Biochemist: The target is a Clp R domain-containing protein from Chroococcaceae: MYERFTEEACRVIMLAEEEARRLGRTWIGTEHILLALIGQGSGTTTEVLNQLGVNLTETRIEVEKITGFSPGVTIDEIFEFTPKVMRVLELSAKEALQLGCNFISTEHLLLALIQEKESVAVRVLKSLGIELSQVRDQVLHKVKG

The starting minibinder is: MLKKLKRQLKIFKKMVKKNDDGKWVLDLFIIYMSMTLKVLIKKAAKNKKEAKEAKKEMKESEKKIKKEVKKKQKKQ

Modelled complex:
Amino acid sequence: MYERFTEEACRVIMLAEEEARRLGRTWIGTEHILLALIGQGSGTTTEVLNQLGVNLTETRIEVEKITGFSPGVTIDEIFEFTPKVMRVLELSAKEALQLGCNFISTEHLLLALIQEKESVAVRVLKSLGIELSQVRDQVLHKVKG
Amino acid sequence: MLKKLKRQLKIFKKMVKKNDDGKWVLDLFIIYMSMTLKVLIKKAAKNKKEAKEAKKEMKESEKKIKKEVKKKQKKQ
Repeated sequence: MYERFTEEACRVIMLAEEEARRLGRTWIGTEHILLALIGQGSGTTTEVLNQLGVNLTETRIEVEKITGFSPGVTIDEIFEFTPKVMRVLELSAKEALQLGCNFISTEHLLLALIQEKESVAVRVLKSLGIELSQVRDQVLHKVKG
Repeated sequence: MLKKLKRQLKIFKKMVKKNDDGKWVLDLFIIYMSMTLKVLIKKAAKNKKEAKEAKKEMKESEKKIKKEVKKKQKKQ
């Protein structure tokens, strides 16, 4: 029962934990939020990312290239959010407010994520040849439309 | 580990005081409790004392965060 996040946004945050666990991490980074946004499999943000050529398989490979893979490290450990992820989540609330939205959606998460210019998530998108301005424009079009 | 948990709980408390809109912080805290509870259930088969202490810390933090959210709502 969430008052500010949409159900889809909450699922993205939960899926990010699963993505971090799959990569052998005990923390949730921006790259795990990105993978969750792509991997949730439905909704506007997944559609936008897919239309721009971002797919889960290629993105997972690129995340593994950039960050490494440590499958034997993550057991059943308590997670924490990185400082950049905490800032992204805070920015998503501000994005929703600035756009006049009562709820923080996955669109607001994606808009906030691409604003963290020095994050692993942005590095991954750029490495995949994705224009962040196009991501922003497409997302804003769907939110405003 | 309790050390990691306490570190994250401090961050939530800081964020709820920092933000006039504390409702998103409470939502995130609830998500974090759900994720953490799953881990604690698995660990309870190994170390019930540590799991019990972690559940206590989360409950205390929830109480403090809810109180701060209500306080900011009254201020509008």

Structural biologist: Every structure and binding outcome here is computed, not measured.

Biochemist: Take binder mutations K to M at position 4, K to R at 23 and 42, and L to F at 40. K4 hydrogen-bonds to target T26 and I78, K23 and K42 pair with target E3 and D76, and L40 has no stable partner. Would this mutant beat the start?

Structural biologist: Probably not; it is predicted to fall short. F40 reaches target I78, but those hydrogen bonds and salt bridges disappear, which may outweigh the added packing.

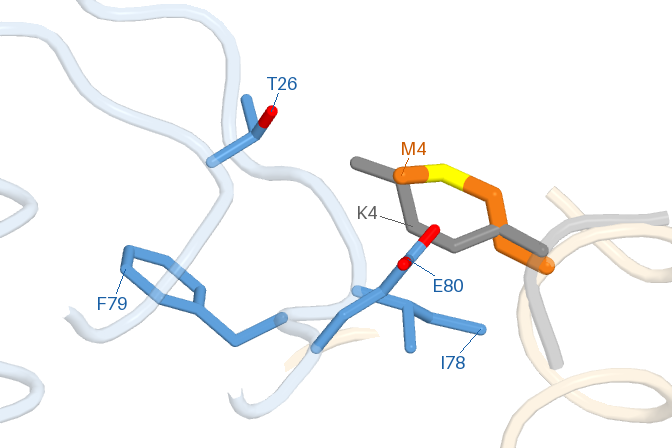
K to M at position 4 near target T26, I78 and E80, with old side chains gray, new ones orange and target residues blue. In every panel, a dashed line is a polar contact in that particular model; the text goes by what most predictions agree on, which may be fewer bonds.

Biochemist: Does predicted binding strengthen or weaken with L to I at 5, R to M at 7 and W to H at 24? L5 touches target I78, R7 pairs with E80, and W24 nestles among target F5, L89, A93 and I104.

Structural biologist: It is predicted to weaken sharply, with no reliable placement of the binder. Histidine may be too small and polar for that greasy pocket, though the mutations aren't separated.

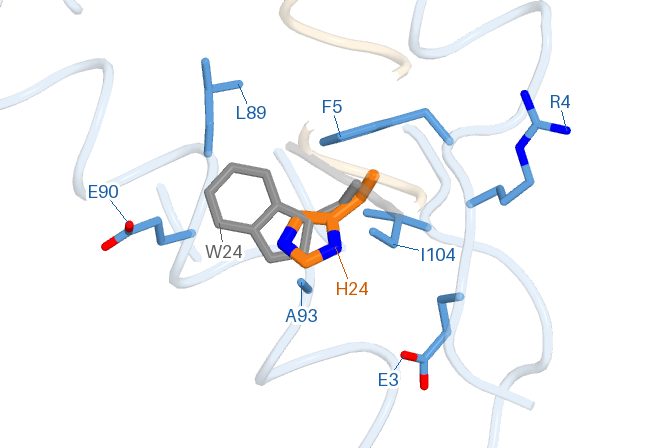
W to H at position 24, with target F5, L89 and I104.

Biochemist: What would you expect from K to E at 23, I to V at 31, Y to I at 32 and V to Y at 39? The originals meet target E3, I13, F79 and I78, respectively.

Structural biologist: Much weaker predicted binding. E23 cannot pair with target E3, I32 loses tyrosine's hydrogen bond to the F79 backbone, and Y39 leaves I78. V31 keeps its neighbors, so seems less to blame.

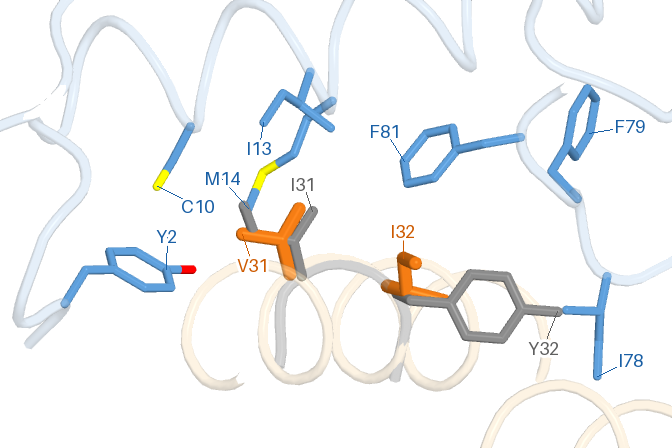
I to V at 31 and Y to I at 32, with target I13, F79 and F81.

Biochemist: Would K to R at 18 and 43, K to Q at 23 and T to V at 36 outdo the best design so far? Those lysines pair with target E90, E77 and E3, respectively; T36 touches I78.

Structural biologist: Probably not; they're predicted to be even. The arginines keep their salt bridges, R43 adds a hydrogen bond to target D76's backbone, and V36 still touches I78. Q23 gives up the E3 pairing, which appears dispensable.

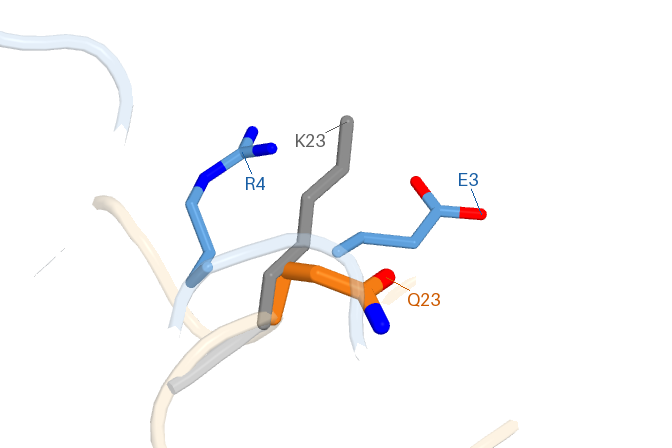
K to Q at position 23, beside target E3 and R4.

Biochemist: Which way does the prediction move with R to I at 7, K to H at 18 and V to I at 39? R7 and K18 pair with target E80 and E90; V39 lies against D76, E77 and I78.

Structural biologist: Toward much weaker modelled binding. I7 and H18 lose steady contact, and I39 keeps only target E77. Leaving E80 and E90 without their positive partners is a plausible cost.

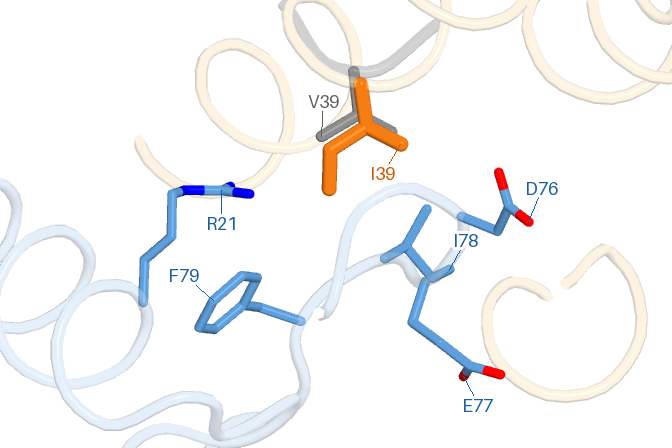
V to I at position 39, with target D76, E77 and I78.

Biochemist: What might D to M at 21, L to A at 28, L to W at 40 and K to E at 43 do? D21 and K43 pair with target R4 and E77, L28 sits among target I13, F81, M86 and L89, and L40 has no regular contact.

Structural biologist: They are expected to weaken binding greatly; no convincing complex emerges. Alanine could leave a hydrophobic cavity, and glutamate would face an acidic loop.

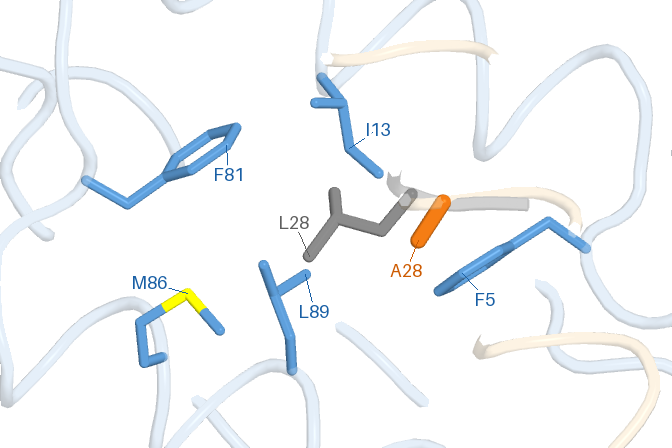
L to A at position 28, overlaid on the earlier pose, with target I13, F81 and L89.

Biochemist: Is a mutant with M to I at 35, K to H at 42 and K to I at 43 predicted to bind better than the best design so far? M35 touches target E17, I28 and F81; the lysines pair with D76 and E77.

Structural biologist: Probably not; the predictions are about equal. I35 keeps target E17, H42 touches I75, and I43 touches D76. Binder K4 and K46 take over the salt bridges, perhaps compensating.

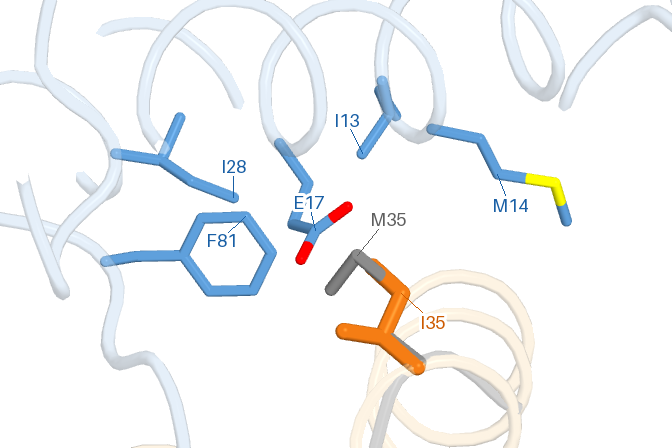
M to I at position 35, with target E17, I28 and F81.

Biochemist: Is binding predicted to rise or fall with I to A at 11, F to A at 12, L to I at 28 and M to Q at 35? I11 touches target M86; the others all touch F81.

Structural biologist: To fall steeply. Both alanines lose contact, position 28 lets go of target I13 and M86, and Q35 hydrogen-bonds to E17 but leaves F81. Thinner hydrophobic packing is the likely reason.

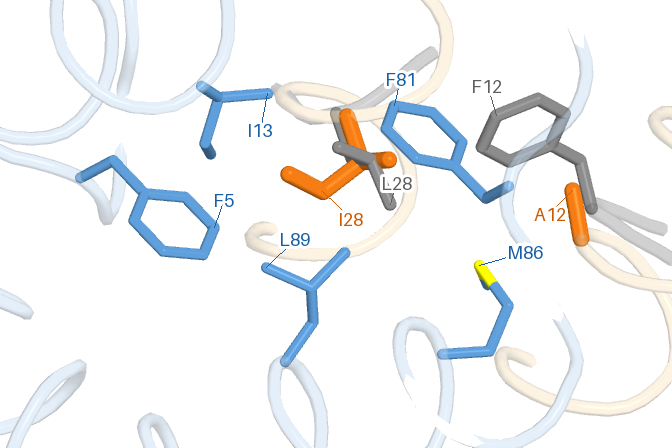
L to I at 28 and F to A at 12, with target F81, M86 and L89.

Biochemist: What do you expect of M to F at 1, Y to H at 32, M to L at 35 and T to S at 36? M1 grazes target I78, T36 rests on it, and Y32 and M35 share F81.

Structural biologist: Probably a large loss. F1 and S36 touch target I78, H32 keeps tyrosine's contacts, and L35 shifts toward M14 and F79. Binder K4 and N19 lose hydrogen bonds, but the contacts don't readily explain the drop's size.

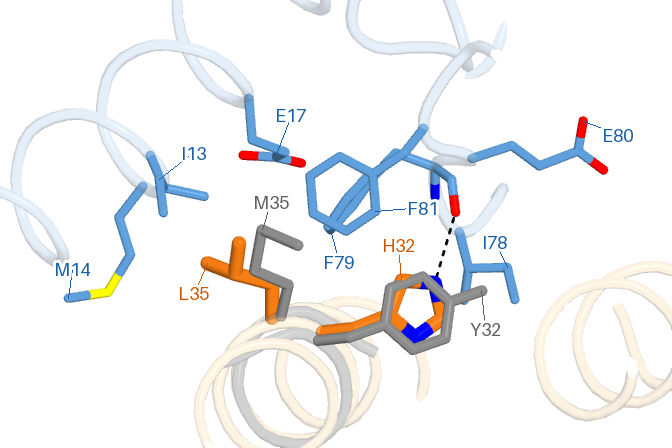
Y to H at 32 and M to L at 35, with target E17, F79 and F81.

Biochemist: Would M to L at 15, K to Q at 23, D to S at 27 and K to R at 43 come out ahead? The originals engage target E90, E3, the backbone from E3 to F5, and E77, respectively.

Structural biologist: The prediction is roughly a tie. L15 only brushes target E90 and Q23 leaves E3, while R43 adds D76. S27 hydrogen-bonds to the backbone of target Y2 and R4, so a small polar residue may suffice.

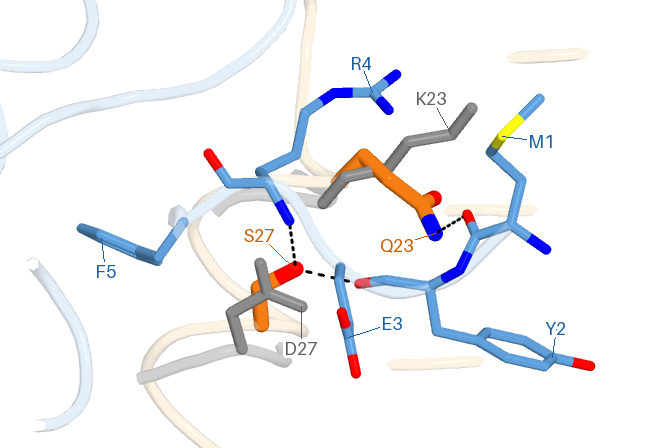
D to S at 27 and K to Q at 23, with target Y2 through F5.

Biochemist: Is computed binding stronger or weaker with M to R at 1, M to N at 15, I to W at 31 and M to S at 35? M1 grazes target I78, M15 touches E90, I31 covers Y2, C10 and I13, and M35 reaches F81.

Structural biologist: Predicted to be far weaker. R1 and N15 make only glancing contact, and S35 hydrogen-bonds to target E17. W31 abandons Y2 and C10 for F79 and F81, suggesting it is too bulky for isoleucine's spot.

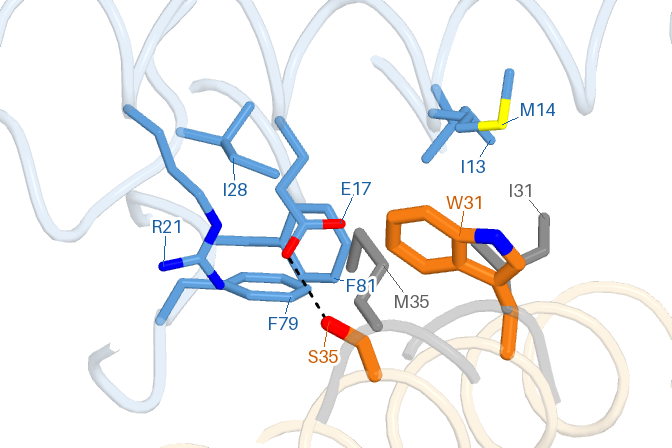
I to W at 31 and M to S at 35, with target E17, F79 and F81.

Biochemist: And your expectation for I to M at 11, K to Y at 23, L to F at 28 and Y to F at 32? These originally contact target M86, E3, I13 and F79, respectively.

Structural biologist: Weaker predicted binding. M11 adds target P83, but Y23 forms no salt bridge, F28 loses I13, and F32 loses the F79 hydrogen bond. The missing hydroxyl and a poorer fit at 28 could both contribute.

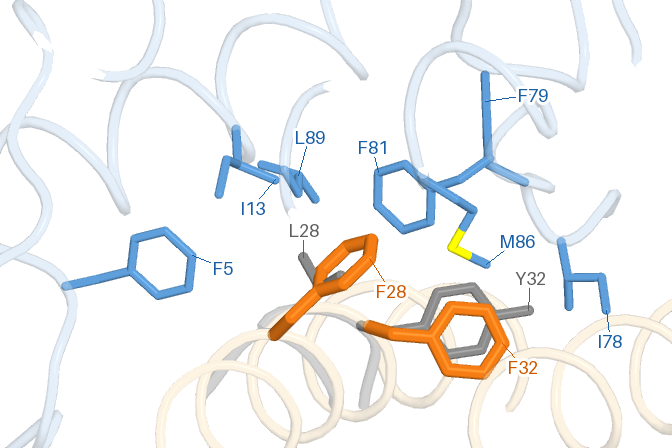
L to F at 28 and Y to F at 32, with target I13, F79 and F81.

Biochemist: Would M to H at 15, D to N at 21 and L to F at 28 beat the best design so far? M15 touches target E90, D21 pairs with R4, and L28 occupies the hydrophobic patch.

Structural biologist: Probably not; it is expected to fall far short, with no dependable binding arrangement. Asparagine removes the charge facing target R4, and phenylalanine may crowd the patch.

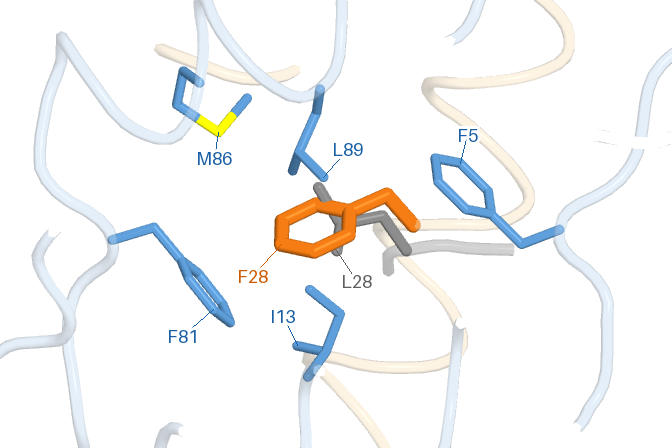
L to F at position 28, with target I13, F81 and L89.

Biochemist: How does predicted binding respond to M to L at 15, W to F at 24, K to I at 42 and K to R at 43? M15 touches target E90, W24 fills the F5 pocket, and the lysines pair with D76 and E77.

Structural biologist: It is predicted to strengthen, so all these mutations carry forward. L15 keeps target E90, F24 retains the pocket, I42 lies against I75 and D76, and R43 hydrogen-bonds to D76's backbone while binder K46 supplies the salt bridge. Better nonpolar fit may help, but no mutation earns sole credit.

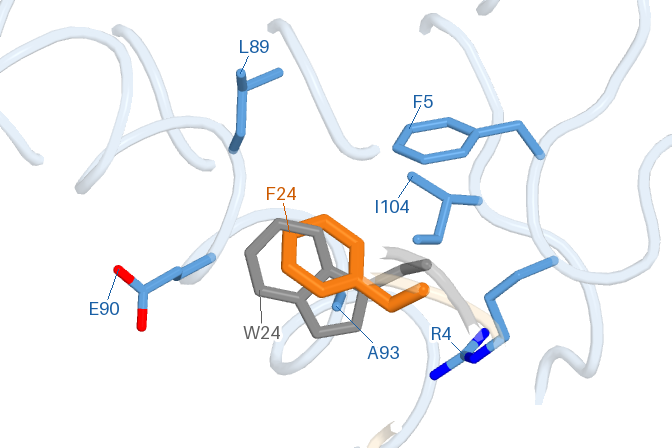
W to F at position 24, with target F5, L89, A93 and I104.

Biochemist: On that design, what would Q to M at 8, I to Y at 11, L to S at 28 and V to K at 39 do? Q8 hydrogen-bonds to target F81's backbone; the others touch M86, L89 and I78, respectively.

Structural biologist: They are expected to weaken binding drastically; the binder's position becomes uncertain. Methionine cannot replace that hydrogen bond, and serine and lysine likely suit these nonpolar contacts poorly.

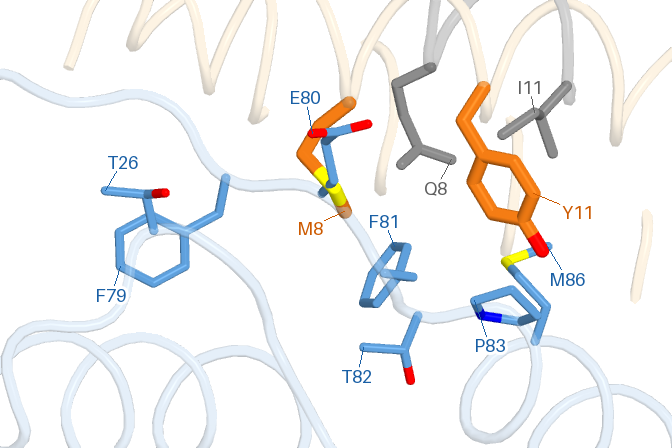
I to Y at 11 and Q to M at 8, overlaid on the earlier pose, with target F81 and M86.

Biochemist: Would K to R at 23, I to K at 41 and S to T at 61 surpass the best design so far? K23 pairs with target E3; the others lack steady target contact.

Structural biologist: Most likely, yes, and they are kept. R23 lies against target E3 and the like-charged R4, while K41 and T61 stay off the interface. Binder K18 and N19 regain their bonds to target E90, but the contacts don't show why. R23 also appeared in the first mutant, which was predicted to be weaker, so it is no sure benefit.

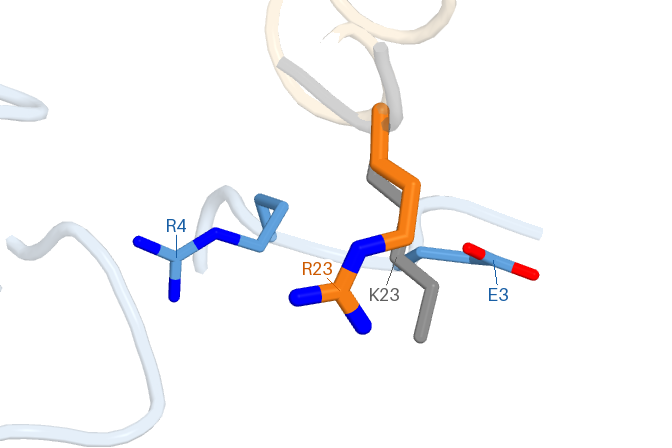
K to R at position 23, beside target E3 and R4.

Biochemist: Which design is best overall?

Structural biologist: That last one, predicted to bind far better than the start: MLKKLKRQLKIFKKLVKKNDDGRFVLDLFIIYMSMTLKVLKIRAAKNKKEAKEAKKEMKETEKKIKKEVKKKQKKQ

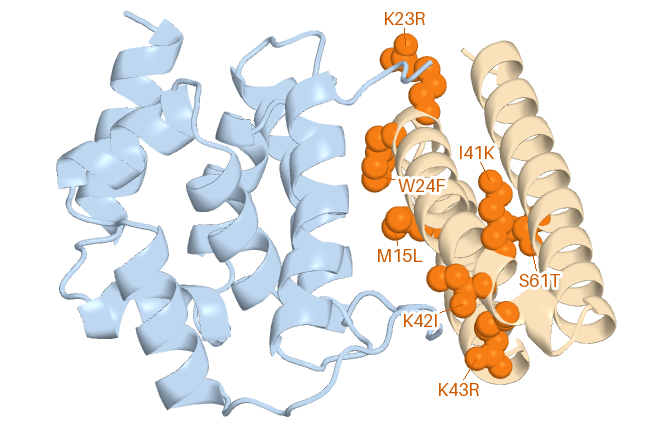
The final complex, target pale blue and binder pale orange, with side chains changed from the start as orange spheres.

Biochemist: What does this target want from a binder?

Structural biologist: The predictions favor well-fitted hydrophobic side chains: phenylalanine at 24 against target F5, A93 and I104, leucine at 28 by L89, and isoleucine at 31 over C10 and I13. Binder I11, F12 and V39 cover target M86, F81 and I78.

Around these, they favor hydrogen bonds to the target backbone from binder K4, Q8, D27, Y32 and R43, and opposite charges: binder R7, K18, D21 and K46 facing target E80, E90, R4 and D76. Positions 23, 42 and 43 appear more forgiving.

Mutations came in groups, so individual blame is uncertain, but the predictions discourage replacing L28, I31, Y32 or V39, even conservatively, trimming I11 and F12, putting histidine at 24, removing the charge at 7, 18 or 21, or placing glutamate opposite the target's acidic residues.